# Lecture Notes: A Minibinder for a GntR Family Transcriptional Regulator

The target is a GntR family transcriptional regulator from Actinomycetes, and the binder is a minibinder of 66 residues.

Target sequence: MFVLIDPTTVTPVFTQIAESIATQIATGTVATGSRLPAAKELADSLGVNVHTVLRAYQELRDDGQVELRRGRGAVVLGVPTAEGVRVAVAQAAAEAKAAGIPIGTLLALIRKEYES

Starting binder: QEKPVEDMSDEEIRRELLELMKKYIKRNGPNSEFEELYRKVKERKLGSEELGRFSKQALRQLRLFQ

Modelled complex:
Amino acid sequence: MFVLIDPTTVTPVFTQIAESIATQIATGTVATGSRLPAAKELADSLGVNVHTVLRAYQELRDDGQVELRRGRGAVVLGVPTAEGVRVAVAQAAAEAKAAGIPIGTLLALIRKEYES
Amino acid sequence: QEKPVEDMSDEEIRRELLELMKKYIKRNGPNSEFEELYRKVKERKLGSEELGRFSKQALRQLRLFQ
């Protein structure tokens, strides 16, 4: 598992951590059934408060990606995103880029489709 | 025997970072975003602020989670 953050962006640091881990679960880089690092260890490596990492882990739990164990543990529940979904996303991104469609517009279109 | 990241020159950080990123890719398989970051660090195409910010985070993390 490998997490980078940029504290200079508008995205909250805990959101950056949660999205990075969720992406790595979706790609299979972080395996289902594995344990995430202890929140203190990850926080120390990133130079952030441990509460920031705990909040990220709670967000992952609320999305069904991890189970928070008593104490300090987080166990990965999420499975890799199906190949068909990844291929479709790659195709949509390539076509949007070729058409000059901004990323924000693409994300709004995807959200509308997902929620319909 | 590891020198603290704070005491390392930019070239020392870059060299160790490239070595540890290579090992990470070998262990975890190809990842296009991680390989793109590796290429940018190798070719010095990151801006100096971006390189300094992410290189230290990455180096500390790769030293701890190998």
């Amino acid at each position: 598992m490998f997490v980078l953050i940029d504290p200079t962006t508008v995205t909250p640091v805990f959101t950056q951590i949660a999205e990075s881990i969720a992406t790595q679960i979706a790609t299979g880089t972080v395996a289902t059934g594995s344990r995430l690092p202890a929140a203190k260890e990850l926080a120390d490596s990133l130079g952030v408060n441990v509460h920031t990492v705990l909040r990220a882990y709670q967000e992952l739990r609320d999305d069904g990606q991890v189970e928070l164990r008593r104490g300090r543990g987080a166990v990965v529940l999420g499975v890799p995103t199906a190949e068909g979904v990844r291929v479709a996303v790659a195709q949509a991104a390539a076509e949007a880029k070729a058409a000059g469609i901004p990323i924000g517009t693409l994300l709004a279109l995807i959200r509308k489709e997902y929620e319909s | 025997q590891e020198k603290p990241v704070e005491d390392m020159s930019d070239e020392e950080i870059r060299r160790e970072l490239l070595e540890l990123m290579k090992k990470y890719i070998k262990r975890n398989g190809p990842n296009s975003e991680f390989e793109e970051l590796y290429r940018k660090v190798k070719e010095r195409k990151l801006g100096s602020e971006e390189l300094g910010r992410f290189s230290k985070q990455a180096l500390r993390q790769l030293r701890l989670f190998q």

Everything said here about structure and binding comes from a computer model; it is likely, but no experiment has checked it.

## Round 1: L37->G + F54->H + L62->Y

The starting design was the template, and three mutations were made together: L37->G in helix 2, with F54->H and L62->Y in helix 3. The trio was predicted to bind worse, so the template stayed as it was. The model could not place either version dependably on the target, so no contact can be blamed. One possible factor is L37->G, because glycine tends to loosen a helix, but the round cannot separate the three.

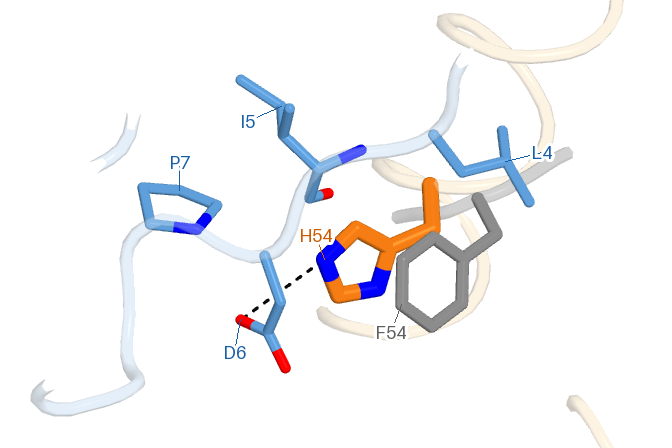
Close-up of F54->H, with the old side chain in gray, the new one in orange and the target's L4, I5, D6 and P7 in blue. The close-ups each come from a single predicted structure, whose polar contacts are dashed; the text counts only contacts that most of the models share.

## Round 2: R53->L + A58->K + L62->Y

All three mutations sat in helix 3 of the binder. Together they made a poorer predicted binder, and the template was kept. Again neither version had a trustworthy placement, so the contacts offer no explanation. L62->Y had now been part of two disfavored sets, yet neither set tested it alone.

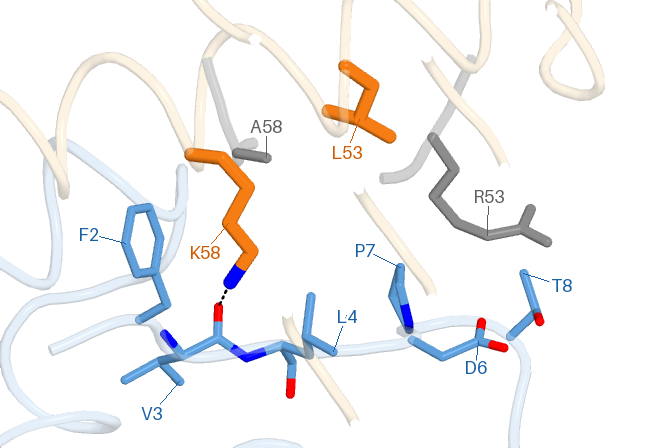
Close-up of R53->L and A58->K beside the target's F2, V3, L4, D6, P7 and T8.

## Round 3: R44->G + G47->D

These two mutations fell in the loop between helices 2 and 3. The calculation saw practically no difference, and the template was not replaced. In the new model, neither G44 nor D47 made a lasting contact with the target. That fits the flat result: side chains that face away from a partner usually matter less to it.

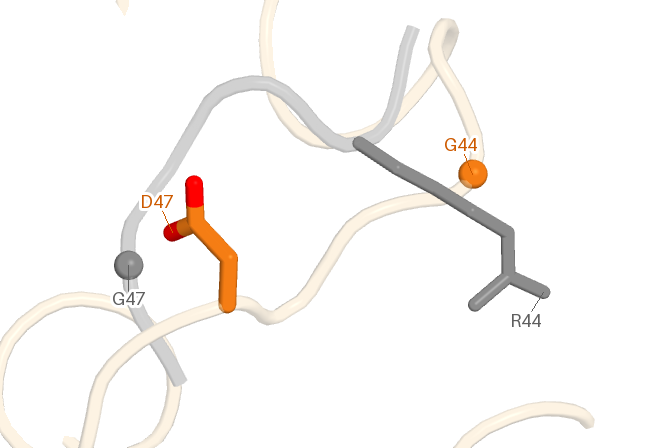
Close-up of R44->G and G47->D, with the old binder laid onto the new pose and no target residue close enough to be drawn.

## Round 4: Q61->S + L64->H

Both positions lie near the end of helix 3. The pair was predicted to diminish binding, and the template carried on unchanged. No dependable placement was available before or after. Serine is much shorter than glutamine, so lost reach at position 61 may have contributed, though L64->H changed at the same time.

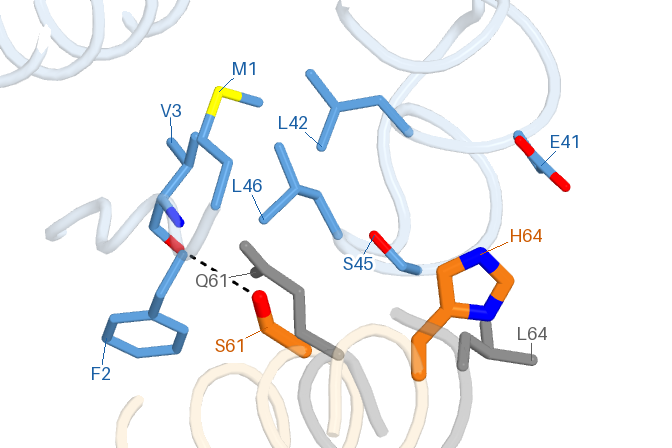
Close-up of Q61->S and L64->H with the target's M1, F2, V3, E41, L42, S45 and L46.

## Round 5: E19->A + V41->L + E50->K

One mutation went into each helix: E19->A in helix 1, V41->L in helix 2 and E50->K in helix 3. The combination outperformed the template in silico, and all three mutations were carried forward. A19 and L41 had no lasting contact with the target. K50 only grazed the target's D6, but its positive charge should suit that acidic residue better than the negative charge of E50 did. This is an inference, since the three were never tested apart.

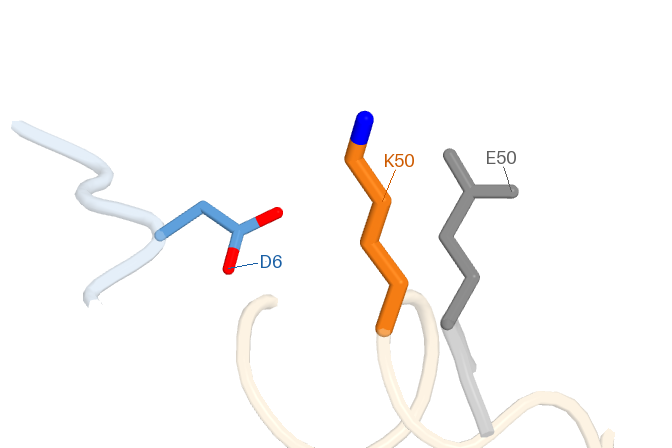
Close-up of E50->K beside the target's D6.

## Round 6: F54->Q + A58->L

Both mutations were in helix 3, one turn apart. The pair was predicted to boost binding and became the new template. F54 had rested against the target's L4, I5 and D6. Q54 kept only L4 of these as a packing partner, but its side chain gained a hydrogen bond to the backbone of I5. At position 58, alanine had made slight contact with F2 and L4, while leucine lay firmly against F2. The larger greasy side chain probably suited that aromatic ring.

Elsewhere, the binder's Y24 now reached F2, K50 settled against D6, and Q61 formed a hydrogen bond to S45. The two mutations share the credit.

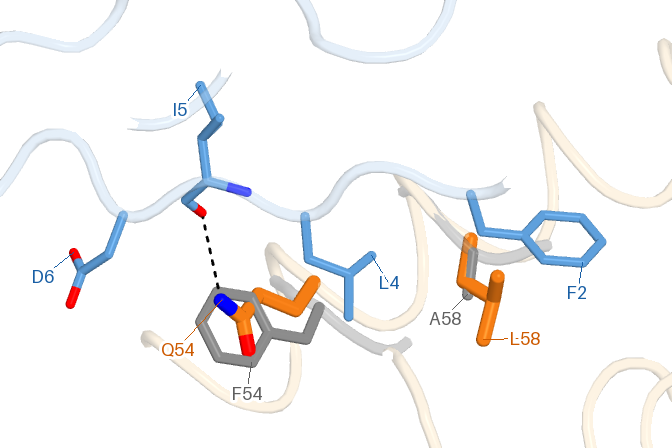
Close-up of F54->Q and A58->L with the target's F2, L4, I5 and D6.

## Round 7: Y24->R

This single mutation replaced an aromatic residue in helix 1 with a charged one. It was disfavored by the calculation, and Y24 stayed in the template. Y24 had lain against the target's F2, whereas R24 had no lasting contact at all. Two other binder contacts also went: E33 with the target's Q24, and Q61 with F2. Because nothing else was changed, the loss can be traced to this position. The likely reason is that arginine, charged and not aromatic, was a poor substitute next to phenylalanine.

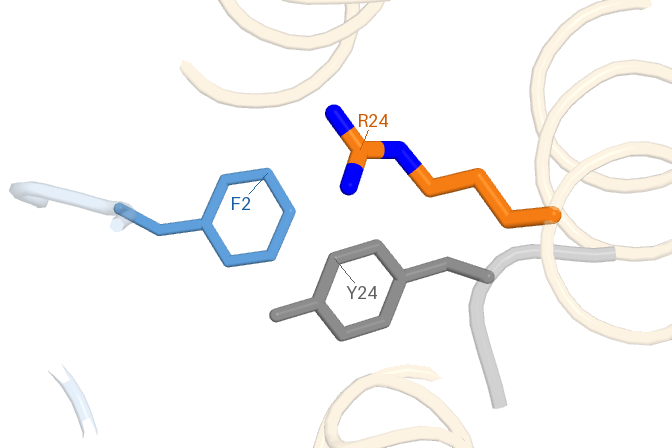
Close-up of Y24->R beside the target's F2.

## Round 8: D7->E + R53->I

D7->E was a conservative change in a loop near the start of the binder, and R53->I put a greasy residue into helix 3. The double mutant was a better predicted binder, so both mutations entered the template. Position 7 was away from the target in both versions. R53 had formed a salt bridge with the target's D6 and rested on P7; I53 kept only the contact with P7.

The binder's E49 gained contact with T8, and the side chain of R60 gained a hydrogen bond to the backbone of S45. Against that, E33 lost its hydrogen bond to S20, Q54 lost the one to the backbone of I5, and F65 left P37. This mixed tally does not fully explain the gain. Perhaps the salt bridge could be spared because K50 already placed a positive charge beside D6.

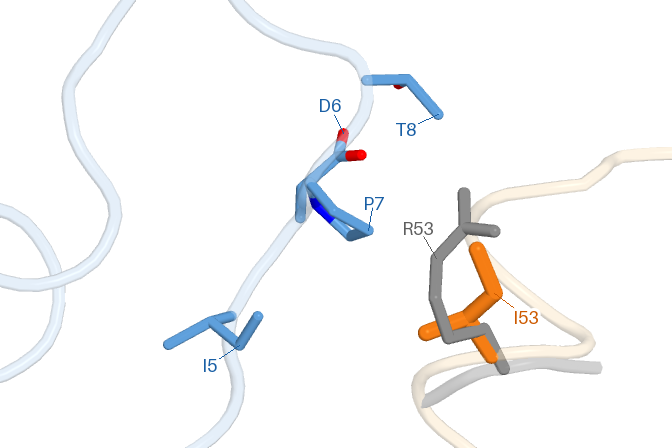
Close-up of R53->I with the target's I5, D6, P7 and T8.

## Round 9: F34->V + L62->R

F34 sat in the loop between helices 1 and 2, and L62 in helix 3. The pair was predicted to bind far worse, and the template was retained. Both original residues had packed against the target's F2. V34 still did, but R62 made no lasting contact. Contacts from E33 to the target's Q24, from E49 to T8 and from R60 to the backbone of S45 also disappeared, while L64 picked up P37. Swapping a greasy side chain for a charged one beside F2 is the likelier cause, though F34->V may have added to the damage.

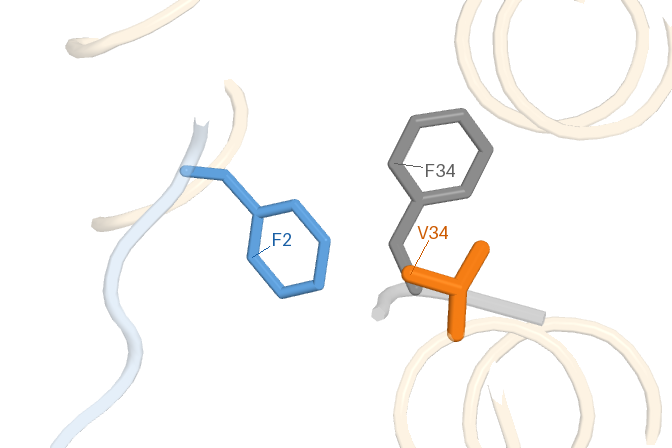
Close-up of F34->V beside the target's F2.

## Round 10: L37->I + Q61->M

L37->I was a subtle change of shape in helix 2; Q61->M exchanged a polar side chain for a greasy one in helix 3. Together they underperformed in silico, and the template was kept. Position 37 only brushed the target's L4 in either form. Q61 had touched F2 and S45 while its side chain made hydrogen bonds to S45 and to the backbone of V3.

M61 touched more residues, namely F2, V3, S45 and L46, but methionine's side chain could not replace those hydrogen bonds. Their loss probably outweighed the extra packing, even with Q54 regaining its bond to the backbone of I5.

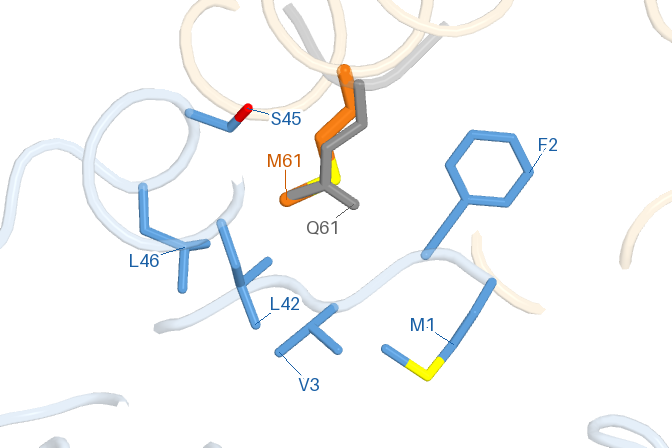
Close-up of Q61->M with the target's M1, F2, V3, L42, S45 and L46.

## Round 11: E49->R + L64->M

Both mutations were in helix 3. The outcome was level with the template, which therefore stayed. E49 had rested against the target's T8, and R49 lost that contact. L64 had only skimmed E41 and S45, whereas M64 lay more firmly against E41, and the binder's F65 came to rest on P37. Gains and losses may have offset each other.

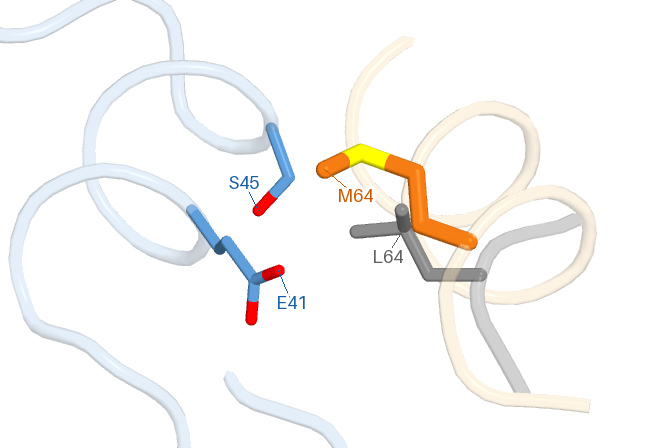
Close-up of L64->M beside the target's E41 and S45.

## Round 12: I13->V + K22->D + F65->L

The first two mutations were in helix 1 and the third near the end of helix 3. The set was favored by the calculation, and all three mutations joined the template. Positions 13 and 22 had no lasting target contact before or after. F65 had none either, but L65 packed against F2, a sensible match between greasy side chains. Q54 recovered its hydrogen bond to the backbone of I5 and L64 settled on E41, while Q61 lost its bond to S45. L65 is the most visible change, but the round does not isolate it.

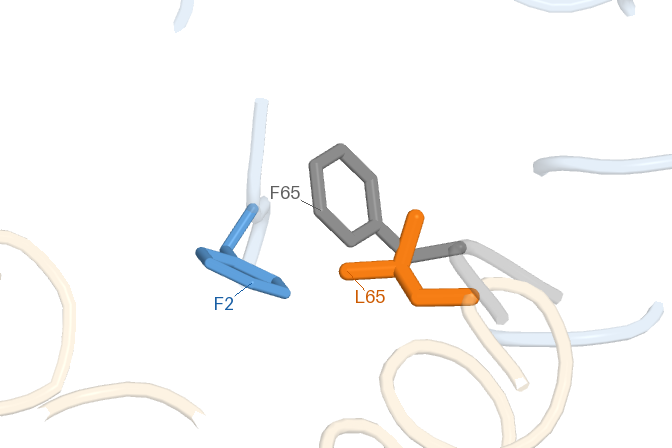
Close-up of F65->L beside the target's F2.

## Round 13: F34->M + K50->R

F34->M was in a loop and K50->R in helix 3. The predicted result was essentially unchanged, and the template was not updated. M34 still lay against the target's F2, and R50 still lay against D6. Each swap preserved the main character of its side chain, greasy in one case and positively charged in the other, which may be why little moved.

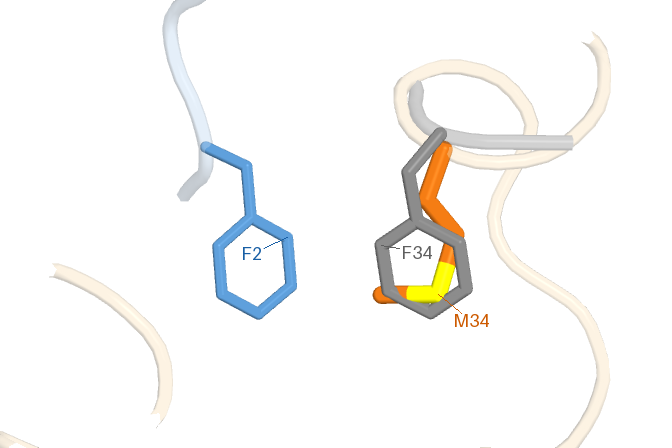
Close-up of F34->M beside the target's F2.

## Round 14: N31->P + E43->A

N31 belonged to the loop after helix 1, and E43 to helix 2. This pair scored no differently in any meaningful way, so neither mutation was adopted. P31 kept the contact with the target's F2 that N31 had made, and position 43 was clear of the target throughout. With the contacts preserved, a neutral result is unsurprising.

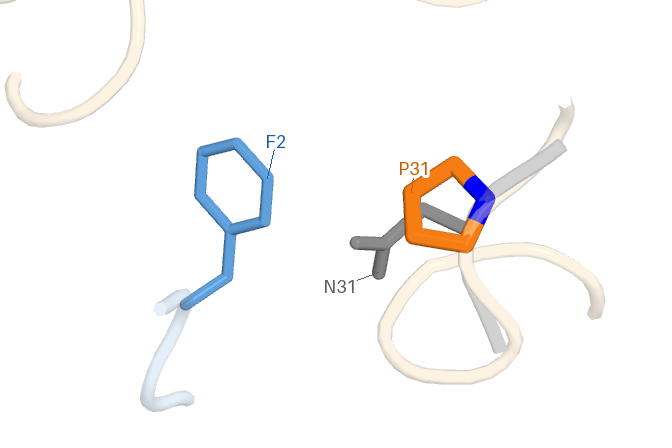
Close-up of N31->P beside the target's F2.

## Round 15: P30->M

This single mutation was in the same loop, next to N31. It was predicted to bind better, and M30 was carried forward. Yet neither P30 nor M30 had a lasting contact with the target. The one recorded gain was elsewhere: the hydrogen bond between the binder's Q61 and the target's S45 returned. The contacts do not show how position 30 could have caused that. A change in the loop's flexibility is possible, because proline is unusually rigid.

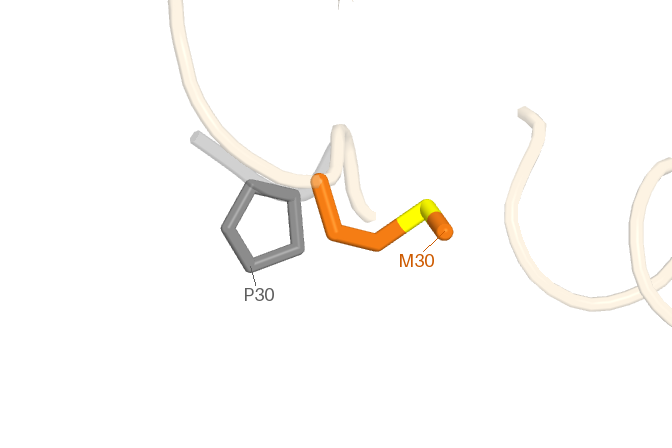
Close-up of P30->M, with no target residue close enough to be drawn.

## Round 16: Q1->P

The mutation was at the very first residue of the binder. It made no real difference to the prediction, and Q1 was kept. Neither side chain had a lasting contact with the target, so there was little for the change to disturb.

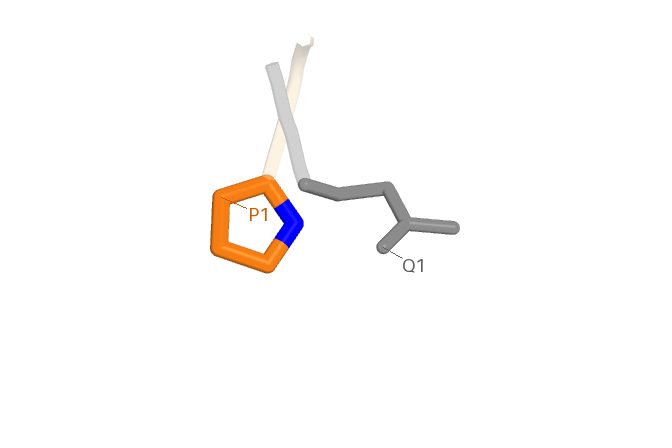
Close-up of Q1->P, with no target residue close enough to be drawn.

## Round 17: L46->T + G47->D

Both mutations were in the binder's loop between helices 2 and 3. They left the prediction about where it was, and the template stood. Neither position touched the target in either form. The binder's Q57 did lose a side-chain hydrogen bond to the backbone of the target's own L46, but this had no clear effect on the outcome.

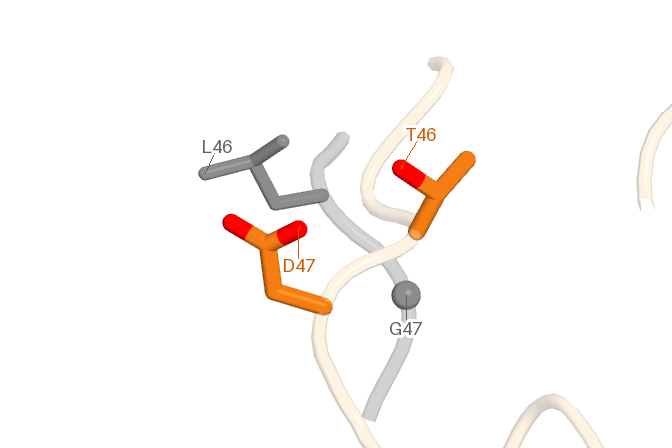
Close-up of L46->T and G47->D, with no target residue close enough to be drawn.

## Round 18: N31->E + L58->Q

N31->E was in the loop after helix 1, and L58->Q in the middle of helix 3. The pair was a far poorer predicted binder, and the template was left alone. N31 had rested on the target's F2, and L58 on both F2 and L4. With the mutations, the model no longer found a dependable placement, so the new contacts cannot be read. Replacing greasy L58 with a polar residue is a plausible cause, but the added charge at position 31 could also have played a part.

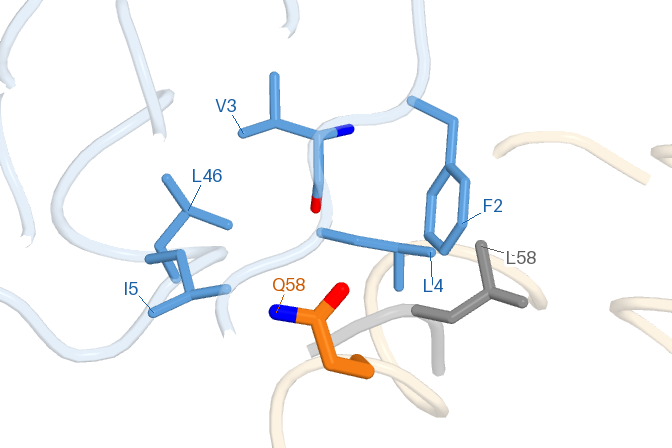
Close-up of L58->Q with the target's F2, V3, L4, I5 and L46.

## The final design

The best design was therefore the template from round 15, predicted to bind far better than the starting design and placed with confidence on the target.

Final binder: QEKPVEEMSDEEVRRELLALMDKYIKRNGMNSEFEELYRKLKERKLGSEKLGIQSKQLLRQLRLLQ

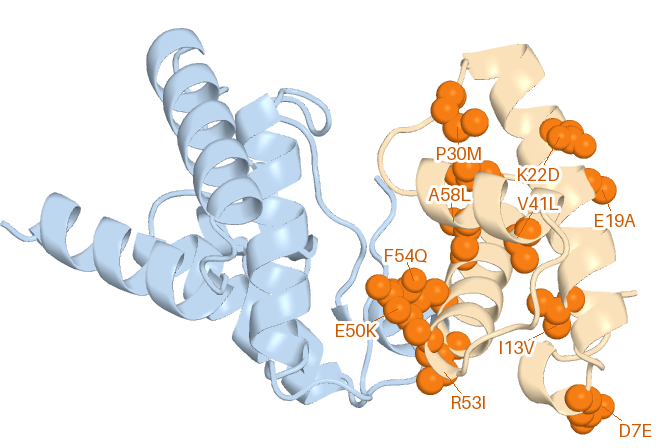
The whole final complex, with the target in pale blue, the binder in pale orange and the side chains that differ from the start as orange spheres.

## What this target wants from a binder

The predictions favor a binder that covers the target's F2 with greasy and aromatic side chains. In the final model, Y24, F34, L58, L62 and L65 all lay against it, along with N31. Y24 has the clearest support, because Y24->R was tested alone. Charged or polar replacements at 58 and 62 appeared only in disfavored sets, so they are best avoided, though none was isolated. Position 34 seems to accept methionine; valine there remains uncertain.

Next to this patch, the target offers polar partners. Position 61 seems to want glutamine, which can make hydrogen bonds to S45 and the backbone of V3; both serine and methionine came with losses, each alongside another mutation. Q54 and Q57 can bond to the target's backbone in a similar way. Near D6, a positive charge at position 50 is favored, and lysine and arginine look interchangeable. At 53, isoleucine resting on P7 served well in its pair, while leucine was in a disfavored set.

Positions 1, 44, 46 and 47 tolerated change and are poor places to look for gains. Position 30 is a reminder that a residue without target contacts can still matter to the prediction, for reasons the contacts may not reveal.